Substitutions in a minibinder against a MarR-type protein

The surface this binder covers is largely helical, with aromatic and aliphatic side chains lying among several arginines. It belongs to an HTH marR-type domain-containing protein from Micrococcaceae, and the binder is a three-helix design of 63 residues. All structures and outcomes here are computed, with nothing measured in the laboratory.

Target sequence: MVSSNGTASADDAPELGELFHAAFRGLRRTWAEQLAPWELTPHQWRALMTLMRRRPELSGGAAEDCAPTAGDVRLKDLAERLRIAPRSATEVVDQLEAKGLVRREADPSDRRATLIVPTDAGRKMFTEVQAERRDKSKEYFGRLNAEDRDELARILAKLRD

Starting binder: PFSIDDFLDRMDEDPGSEEAIYAHAAFLARELRAFKDGDDDFDEAFEEAEEEVEEWLRERARR

In silico complex, binder last:
């Protein structure tokens, strides 16, 4: 039935869902809006994010405690982490490579495997997108004082019980 | 299969639903925690919120 038209309460009940939605979107734009200046699709950005995050168990743990640069991710692992078909992951990687953001390297331990490695440009672009999100978070939550932030955290925790 | 990004975009159309309220609350809570703790936790908290919401949705779909 309906419910989206304020009938649910006629008074103030629809406010909570709409308020949480507005708060979420005030903090975080849709991916299409956030990524448009960079000409990235959501899958492309998630691939960069996965590559930039150090995997603690890169293919069995080798080198997992080294300086944690992104980049020793096999194409098959990337497809699994993105939960997309391997062919789709290949397309995402082709697109990122055409933009100069990643490159392919052969895996010296398995010639059938391809490693995907972010370039310096890819690392810089990832950092720029993340900095914009952090600046928005600071601007957003910085408008609240510490007491209000604590109360918000308690309320949000209750909604997740 | 499931895409949390597509899900969140769909929640713009039904922000009063239980799923939208849960998801928005989970992301706000973890991002607030990252703000209070510093920038390094921000990226991990965001991904933890994605995992939390995805698992919750999966459990609901099985009911």
């Amino acid at each position: 039935m309906v419910s989206s038209n304020g009938t649910a309460s006629a008074d103030d009940a629809p406010e909570l869902g709409e308020l949480f939605h507005a708060a979420f979107r005030g903090l975080r734009r849709t991916w299409a809006e956030q990524l448009a200046p960079w000409e990235l699709t959501p899958h492309q950005w998630r691939a960069l994010m996965t590559l930039m995050r150090r995997r603690p168990e890169l293919s069995g743990g080798a080198a997992e405690d080294c300086a944690p640069t992104a980049g020793d991710v096999r194409l098959k692992d990337l497809a699994e982490r993105l939960r997309i078909a391997p062919r789709s992951a290949t397309e995402v990687v082709d697109q990122l490579e055409a933009k100069g953001l990643v490159r392919r390297e052969a895996d010296p331990s398995d010639r059938r495997a391809t490693l995907i490695v972010p370039t310096d440009a890819g690392r810089k672009m990832f950092t720029e997108v993340q900095a914009e999100r952090r600046d928005k978070s600071k601007e957003y939550f910085g408008r609240l004082n510490a007491e209000d932030r604590d109360e918000l955290a308690r309320i949000l925790a209750k909604l997740r019980d | 299969p499931f895409s949390i990004d597509d899900f969140l975009d769909r929640m713009d159309e039904d922000p009063g639903s239980e799923e939208a309220i849960y998801a928005h609350a989970a992301f706000l809570a973890r991002e607030l925690r990252a703000f209070k703790d510093g920038d390094d936790d921000f990226d991990e908290a965001f991904e933890e919120a994605e995992e939390e919401v995805e698992e919750w949705l999966r459990e609901r779909a099985r009911r």

Each step makes one or more substitutions in the running best, which is initially the starting binder. Substitutions always refer to the binder and carry forward only where stated.

Step 1. What does Y22G+A29R+F42D do to binding?

Prediction: Computed binding goes down sharply, and no reliable complex emerges. Binder Y22 and A29 originally lie against target R160, and binder F42 against target R133, R134 and S137. Removing two rings while placing a positive charge near an arginine could all contribute, but the effects cannot be separated.

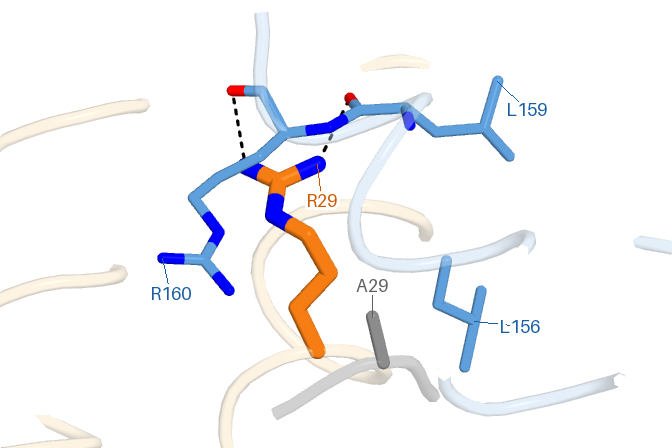
A29R beside target L156, L159 and R160, with the old side chain gray, the new one orange and target residues blue. Throughout, dashed lines are the polar contacts of just the one model drawn; the text counts only contacts that most of the models share.

Step 2. How does F35M+D43P+E50D compare with the running best?

Prediction: It is far inferior by the score, and its placement is uncertain. The substitutions alter binder F35, which rests on target K138, F141 and R149, and shorten binder E50, which pairs with target R46. Proline may also distort the binder's third helix.

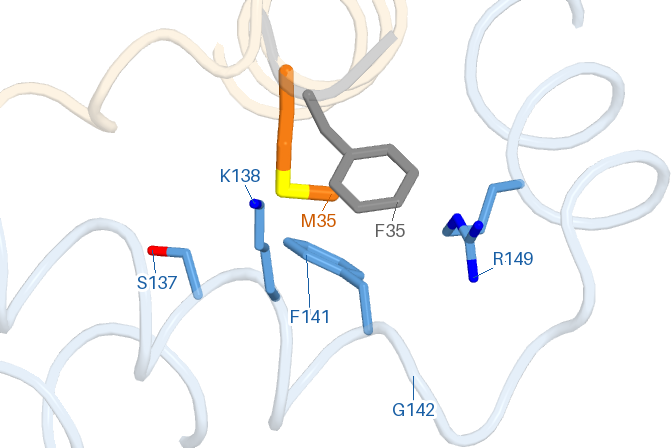
F35M near target K138, F141 and R149.

Step 3. What follows from L8Y+F35W+F42W?

Prediction: This variant is predicted to bind much worse. Binder Y8 and W35 keep their predecessors' partners, and the tyrosine adds a hydrogen bond to target R28. Binder W42, however, trades target R133 and R134 for W31. The larger side chains may fit poorly despite touching the target.

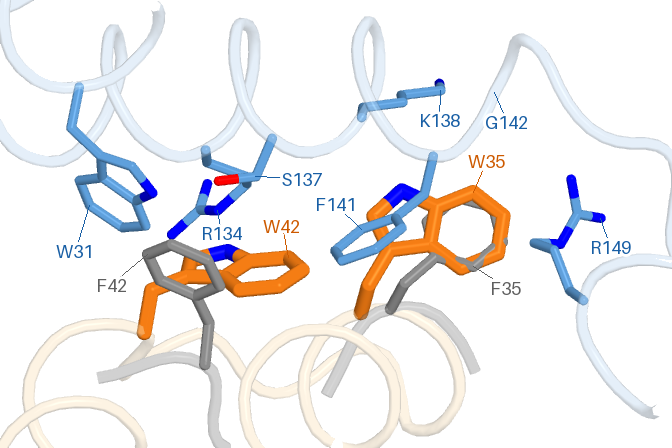
F35W+F42W among target W31, R134, S137 and F141.

Step 4. What is the effect of F27D alone?

Prediction: It is expected to reduce affinity greatly, leaving no dependable bound structure. Binder F27, in the second helix, sits against target F24. A small, charged aspartate probably cannot replace that aromatic packing and is costly to strip of water.

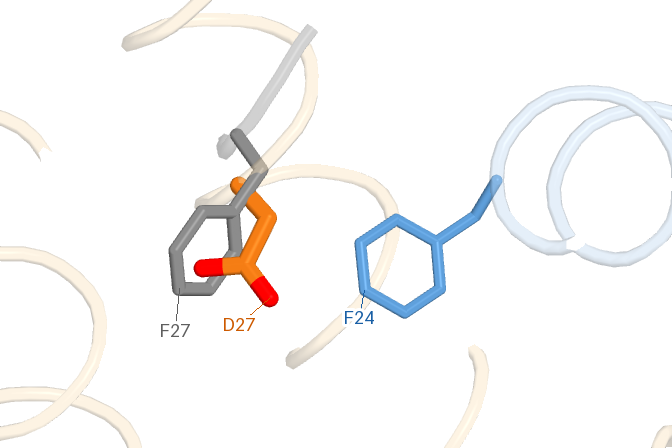
F27D next to target F24.

Step 5. How does E52Q+E54Q+R58I fare?

Prediction: Computed binding drops steeply, and the new contacts cannot be assigned. Binder E52 and E54 normally form salt bridges with target R160 and R83, respectively, while binder R58 has no lasting partner. Neutralizing the acids plausibly weakens attraction, though no substitution is isolated.

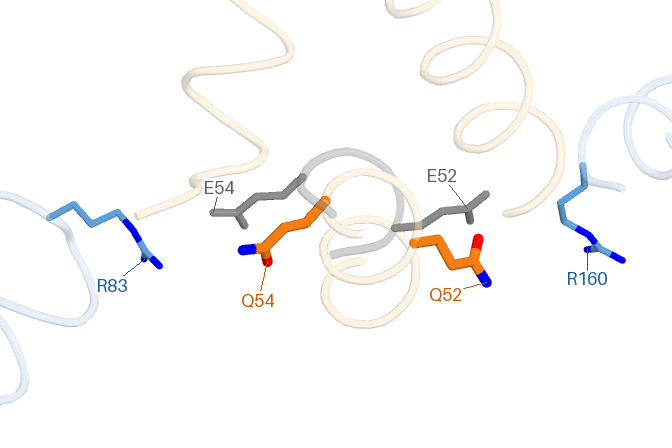
E52Q+E54Q with target R160 and R83.

Step 6. What happens with Y22Q?

Prediction: The design is predicted to bind worse. Tyrosine leans on target R160, whereas glutamine only grazes it and its neighbors. Binder contacts with target G17 and H21 also lapse. A flat ring probably supports the arginine better than a flexible amide does.

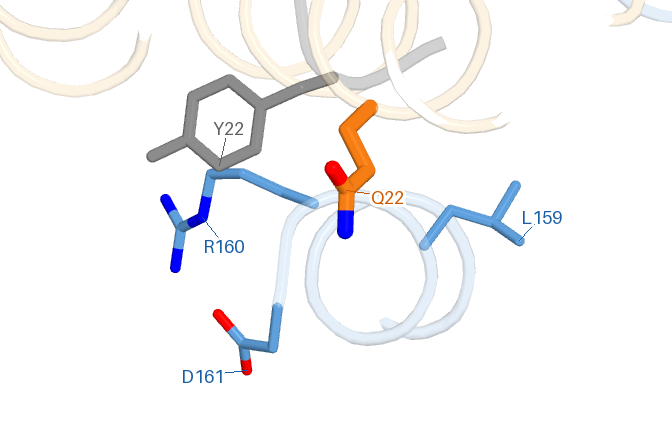
Y22Q near target L159, R160 and D161.

Step 7. Where does H24M leave the design?

Prediction: Computed binding is about unchanged, so histidine stays. Methionine meets the same target rings, F20, H21 and F24, suggesting that filling this space matters more than histidine's polarity.

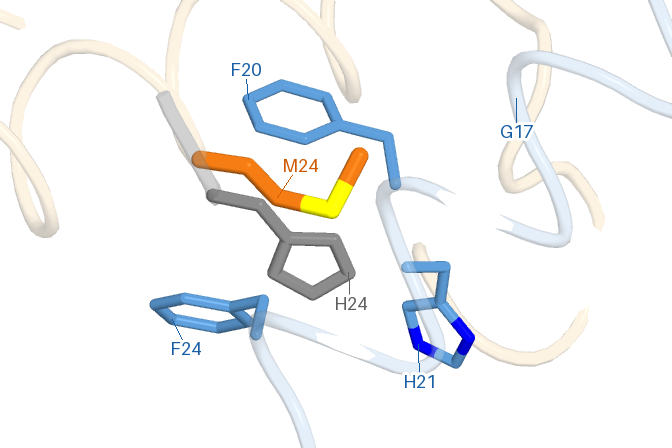
H24M among target F20, H21 and F24.

Step 8. What comes of L8Y+F35Q+D39W?

Prediction: The combination is greatly inferior by the score and yields no trustworthy pose. Binder L8 originally contacts target F24 and R28, while binder D39, in a loop, has no regular partner. Polar glutamine may be ill suited beside target F141, but the two added rings could also matter.

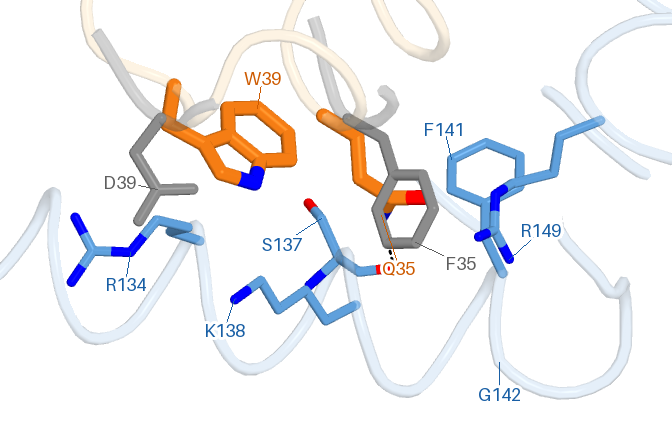
F35Q+D39W with target R134, K138, F141 and R149.

Step 9. What is the effect of F35V alone?

Prediction: It is expected to enhance affinity, and F35V joins the running best. Valine keeps target K138 and F141 while exchanging R149 for S137. Binder E31 now also reaches target S137, and binder F27 reaches target W31. A compact hydrophobic side chain may let the second helix settle more snugly.

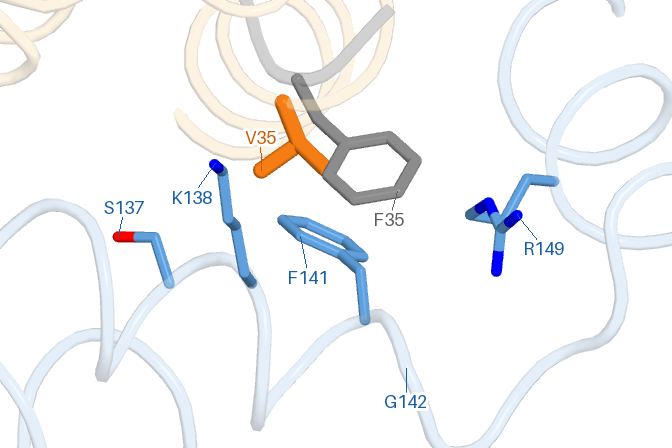
F35V beside target S137, K138, F141 and R149.

Step 10. How does Y22M fare?

Prediction: Computed binding goes down a long way. Like glutamine, methionine merely brushes target L159 and R160. With both a polar and a nonpolar replacement falling short, tyrosine's shape appears important, although the contacts do not explain why methionine costs more.

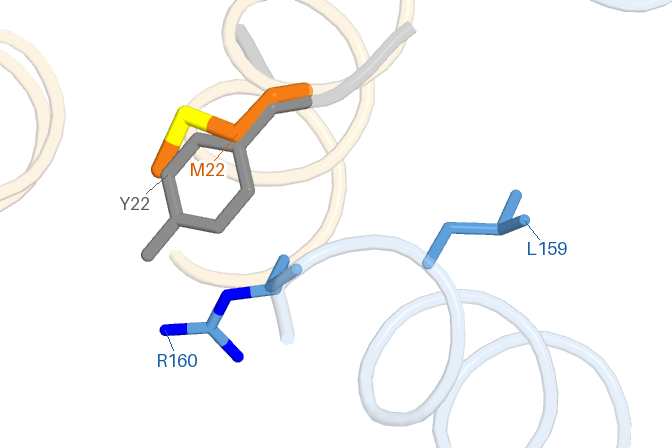
Y22M next to target L159 and R160.

Step 11. What does K36R+D40G+F42P do?

Prediction: It is roughly level by the score and is not adopted. Binder R36 preserves the salt bridge to target D150, and binder G40 makes a backbone hydrogen bond with target R134. Proline still contacts target R133 and R134, so a phenyl ring at binder position 42 seems dispensable in this combination.

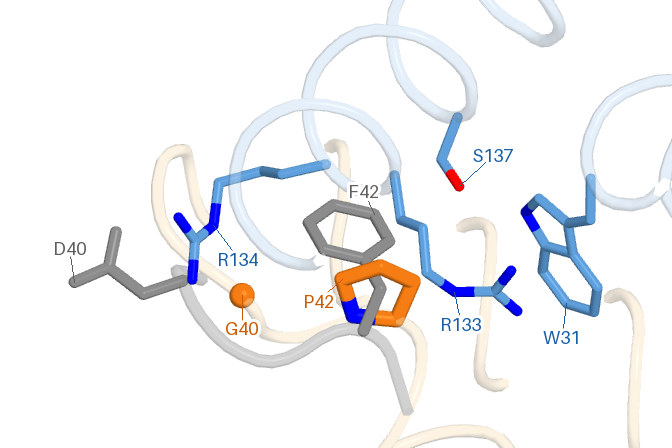
D40G+F42P near target W31, R133 and R134.

Step 12. What follows from E31V?

Prediction: The variant is predicted to bind far worse. Binder E31 lies against target L27 and F141 while forming a salt bridge with target R133 and a hydrogen bond with target S137. Valine offers hydrophobic contact but neither polar link, which probably accounts for the loss.

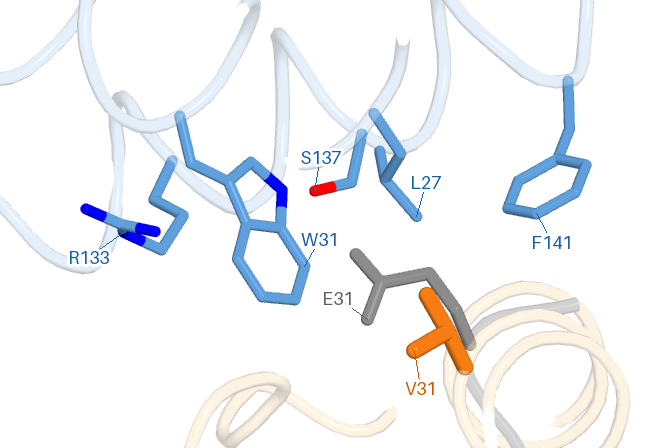
E31V among target L27, R133, S137 and F141.

Step 13. How does P15T+A25E+D43W compare with the running best?

Prediction: It is expected to reduce affinity severely, with no convincing bound arrangement. Glutamate brings charge to where binder A25 meets target L159, and tryptophan removes the acid that pairs with target R133. The loop proline touching target H21 goes too, so the cause is unresolved.

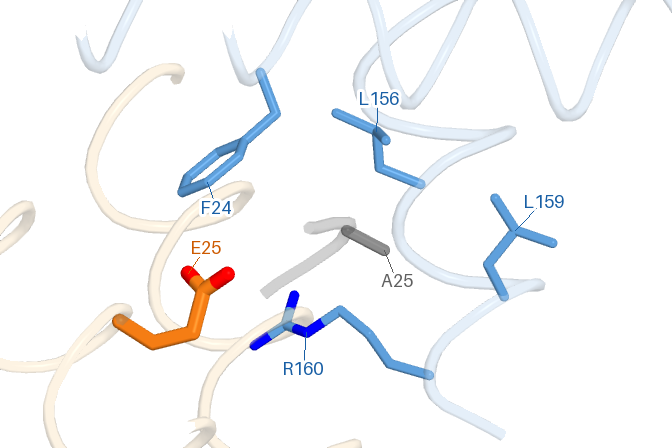
A25E near target L156, L159 and R160, with the variant laid onto the earlier design's pose.

Step 14. What happens with E31D?

Prediction: Computed binding goes down. Aspartate keeps the charge but pairs with target R28 instead of R133, and it loses target S137 and F141. Glutamate's extra methylene seems necessary to reach those partners.

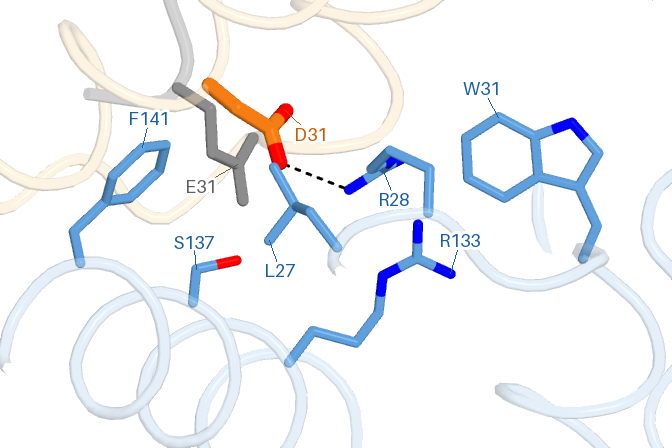
E31D with target L27, R28, R133 and S137.

Step 15. What comes of D12L?

Prediction: Expected affinity is much the same, and aspartate is retained. Leucine gives up a salt bridge to target R28 and rests on target H21. Binder D5 then pairs with that arginine, perhaps compensating.

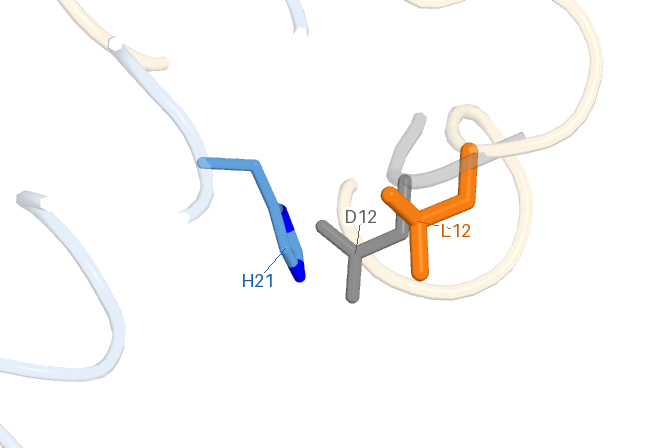
D12L beside target H21, with the old binder laid onto the new pose.

Step 16. Where does S3N+A25I+R30H leave the design?

Prediction: It is superior by the score, and all three substitutions carry forward. Isoleucine extends alanine's contacts with target L159 and R160 to F20 and L156. Histidine hydrogen bonds to target R160, where arginine had placed a like charge, and asparagine bonds to the backbone of target L82. Fuller packing, less repulsion and the new polar links may each help, but none can be credited alone.

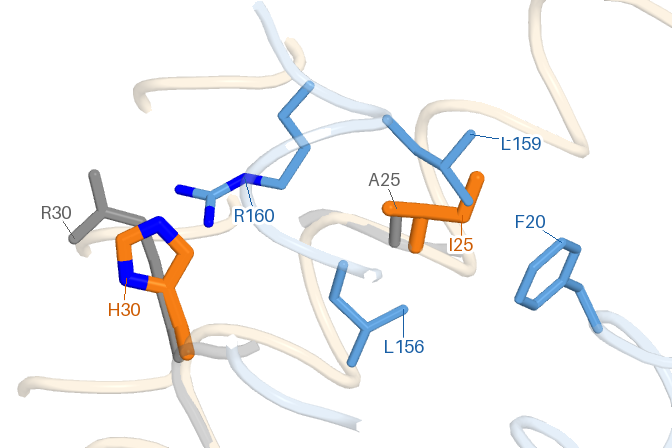
A25I+R30H among target F20, L156, L159 and R160.

Step 17. What does E31A do to binding?

Prediction: The design is predicted to bind worse. Alanine touches only target F141, giving up hydrogen bonds to target W31 and S137 and the salt bridge to target R133. This again suggests that glutamate's polar network matters, though the contacts leave unclear why valine was more damaging.

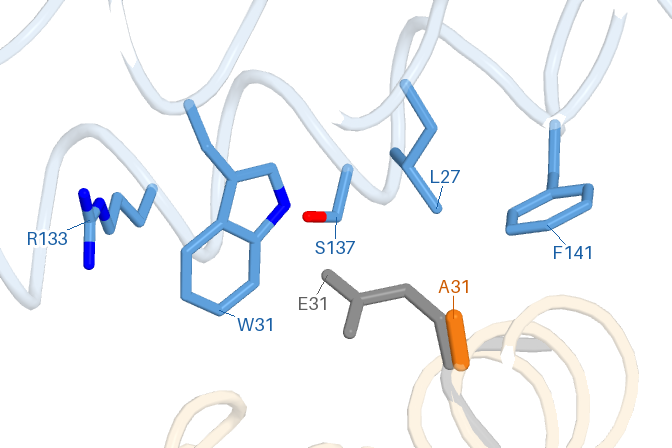
E31A near target W31, R133, S137 and F141.

Step 18. How does I25R+E31D+E54Q fare?

Prediction: Computed binding goes down heavily, and the binder cannot be placed with confidence. E31D was already unfavorable alone. Arginine may add to the cost by putting charge among target F20, L156 and L159, while glutamine cannot keep the salt bridge to target R83.

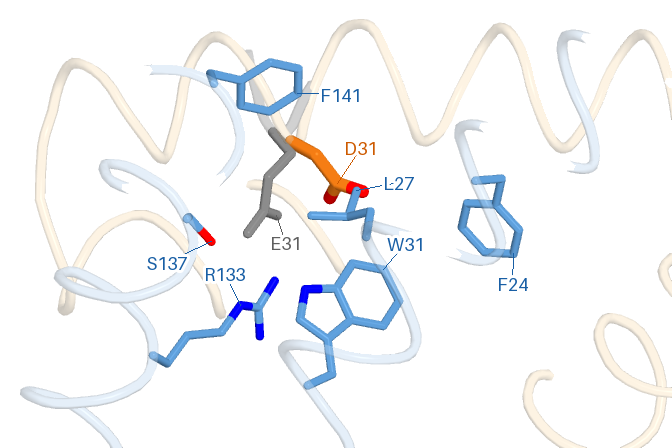
E31D near target L27, R133 and S137, with the variant laid onto the earlier design's pose.

Step 19. What follows from K36R+F42P+E54R?

Prediction: It is about even by the score, so the running best stands. Binder R36 keeps target D150 and A153, and binder P42 keeps target R133 and R134. Binder R54 lies against target R83, replacing a salt bridge with like charges, so that bridge is either minor or offset by the other substitutions.

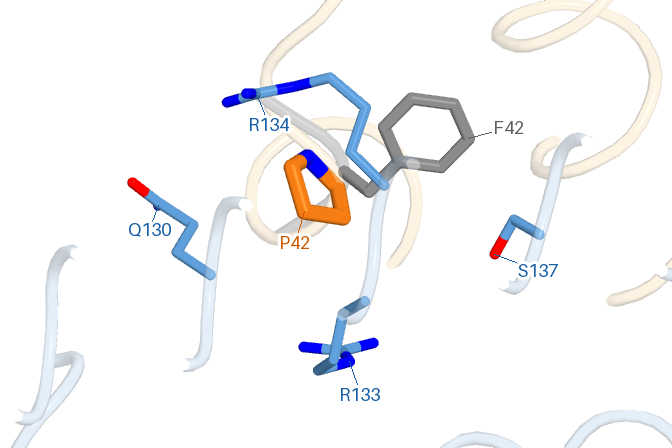
F42P beside target Q130, R133 and R134.

The best design overall carries S3N+A25I+R30H+F35V. It is predicted to bind far better than the start, and its modelled interface is confident.

Final binder: PFNIDDFLDRMDEDPGSEEAIYAHIAFLAHELRAVKDGDDDFDEAFEEAEEEVEEWLRERARR

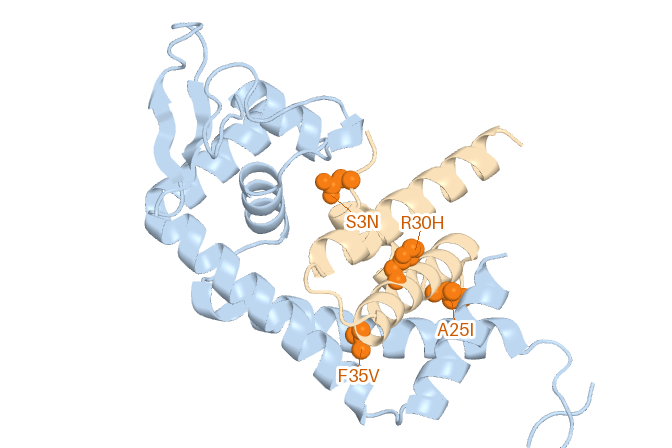
The whole final complex, with the target pale blue, the binder pale orange and the side chains that differ from the start as orange spheres.

Against this target, the predictions favor an interface carried by the binder's second helix. Single substitutions give the firmest guidance: tyrosine at binder position 22 against target R160, phenylalanine at 27 against target F24 and W31, glutamate at 31 reaching target R133 and S137, and compact valine at 35 beside target F141. Combined substitutions also support isoleucine at binder position 25, histidine at 30 and, outside this helix, asparagine at 3.

There is more latitude at binder positions 12 and 24, which accept leucine and methionine, respectively, and at 36 and 42, which accept arginine and proline in the combinations tried. The predictions argue against removing the rings at binder positions 22 and 27, or shortening or neutralizing the acid at 31. Less certainly, they also disfavor charge at 25, tryptophan at 35 and 42, and neutralizing the third helix's acids at 52 and 54 together.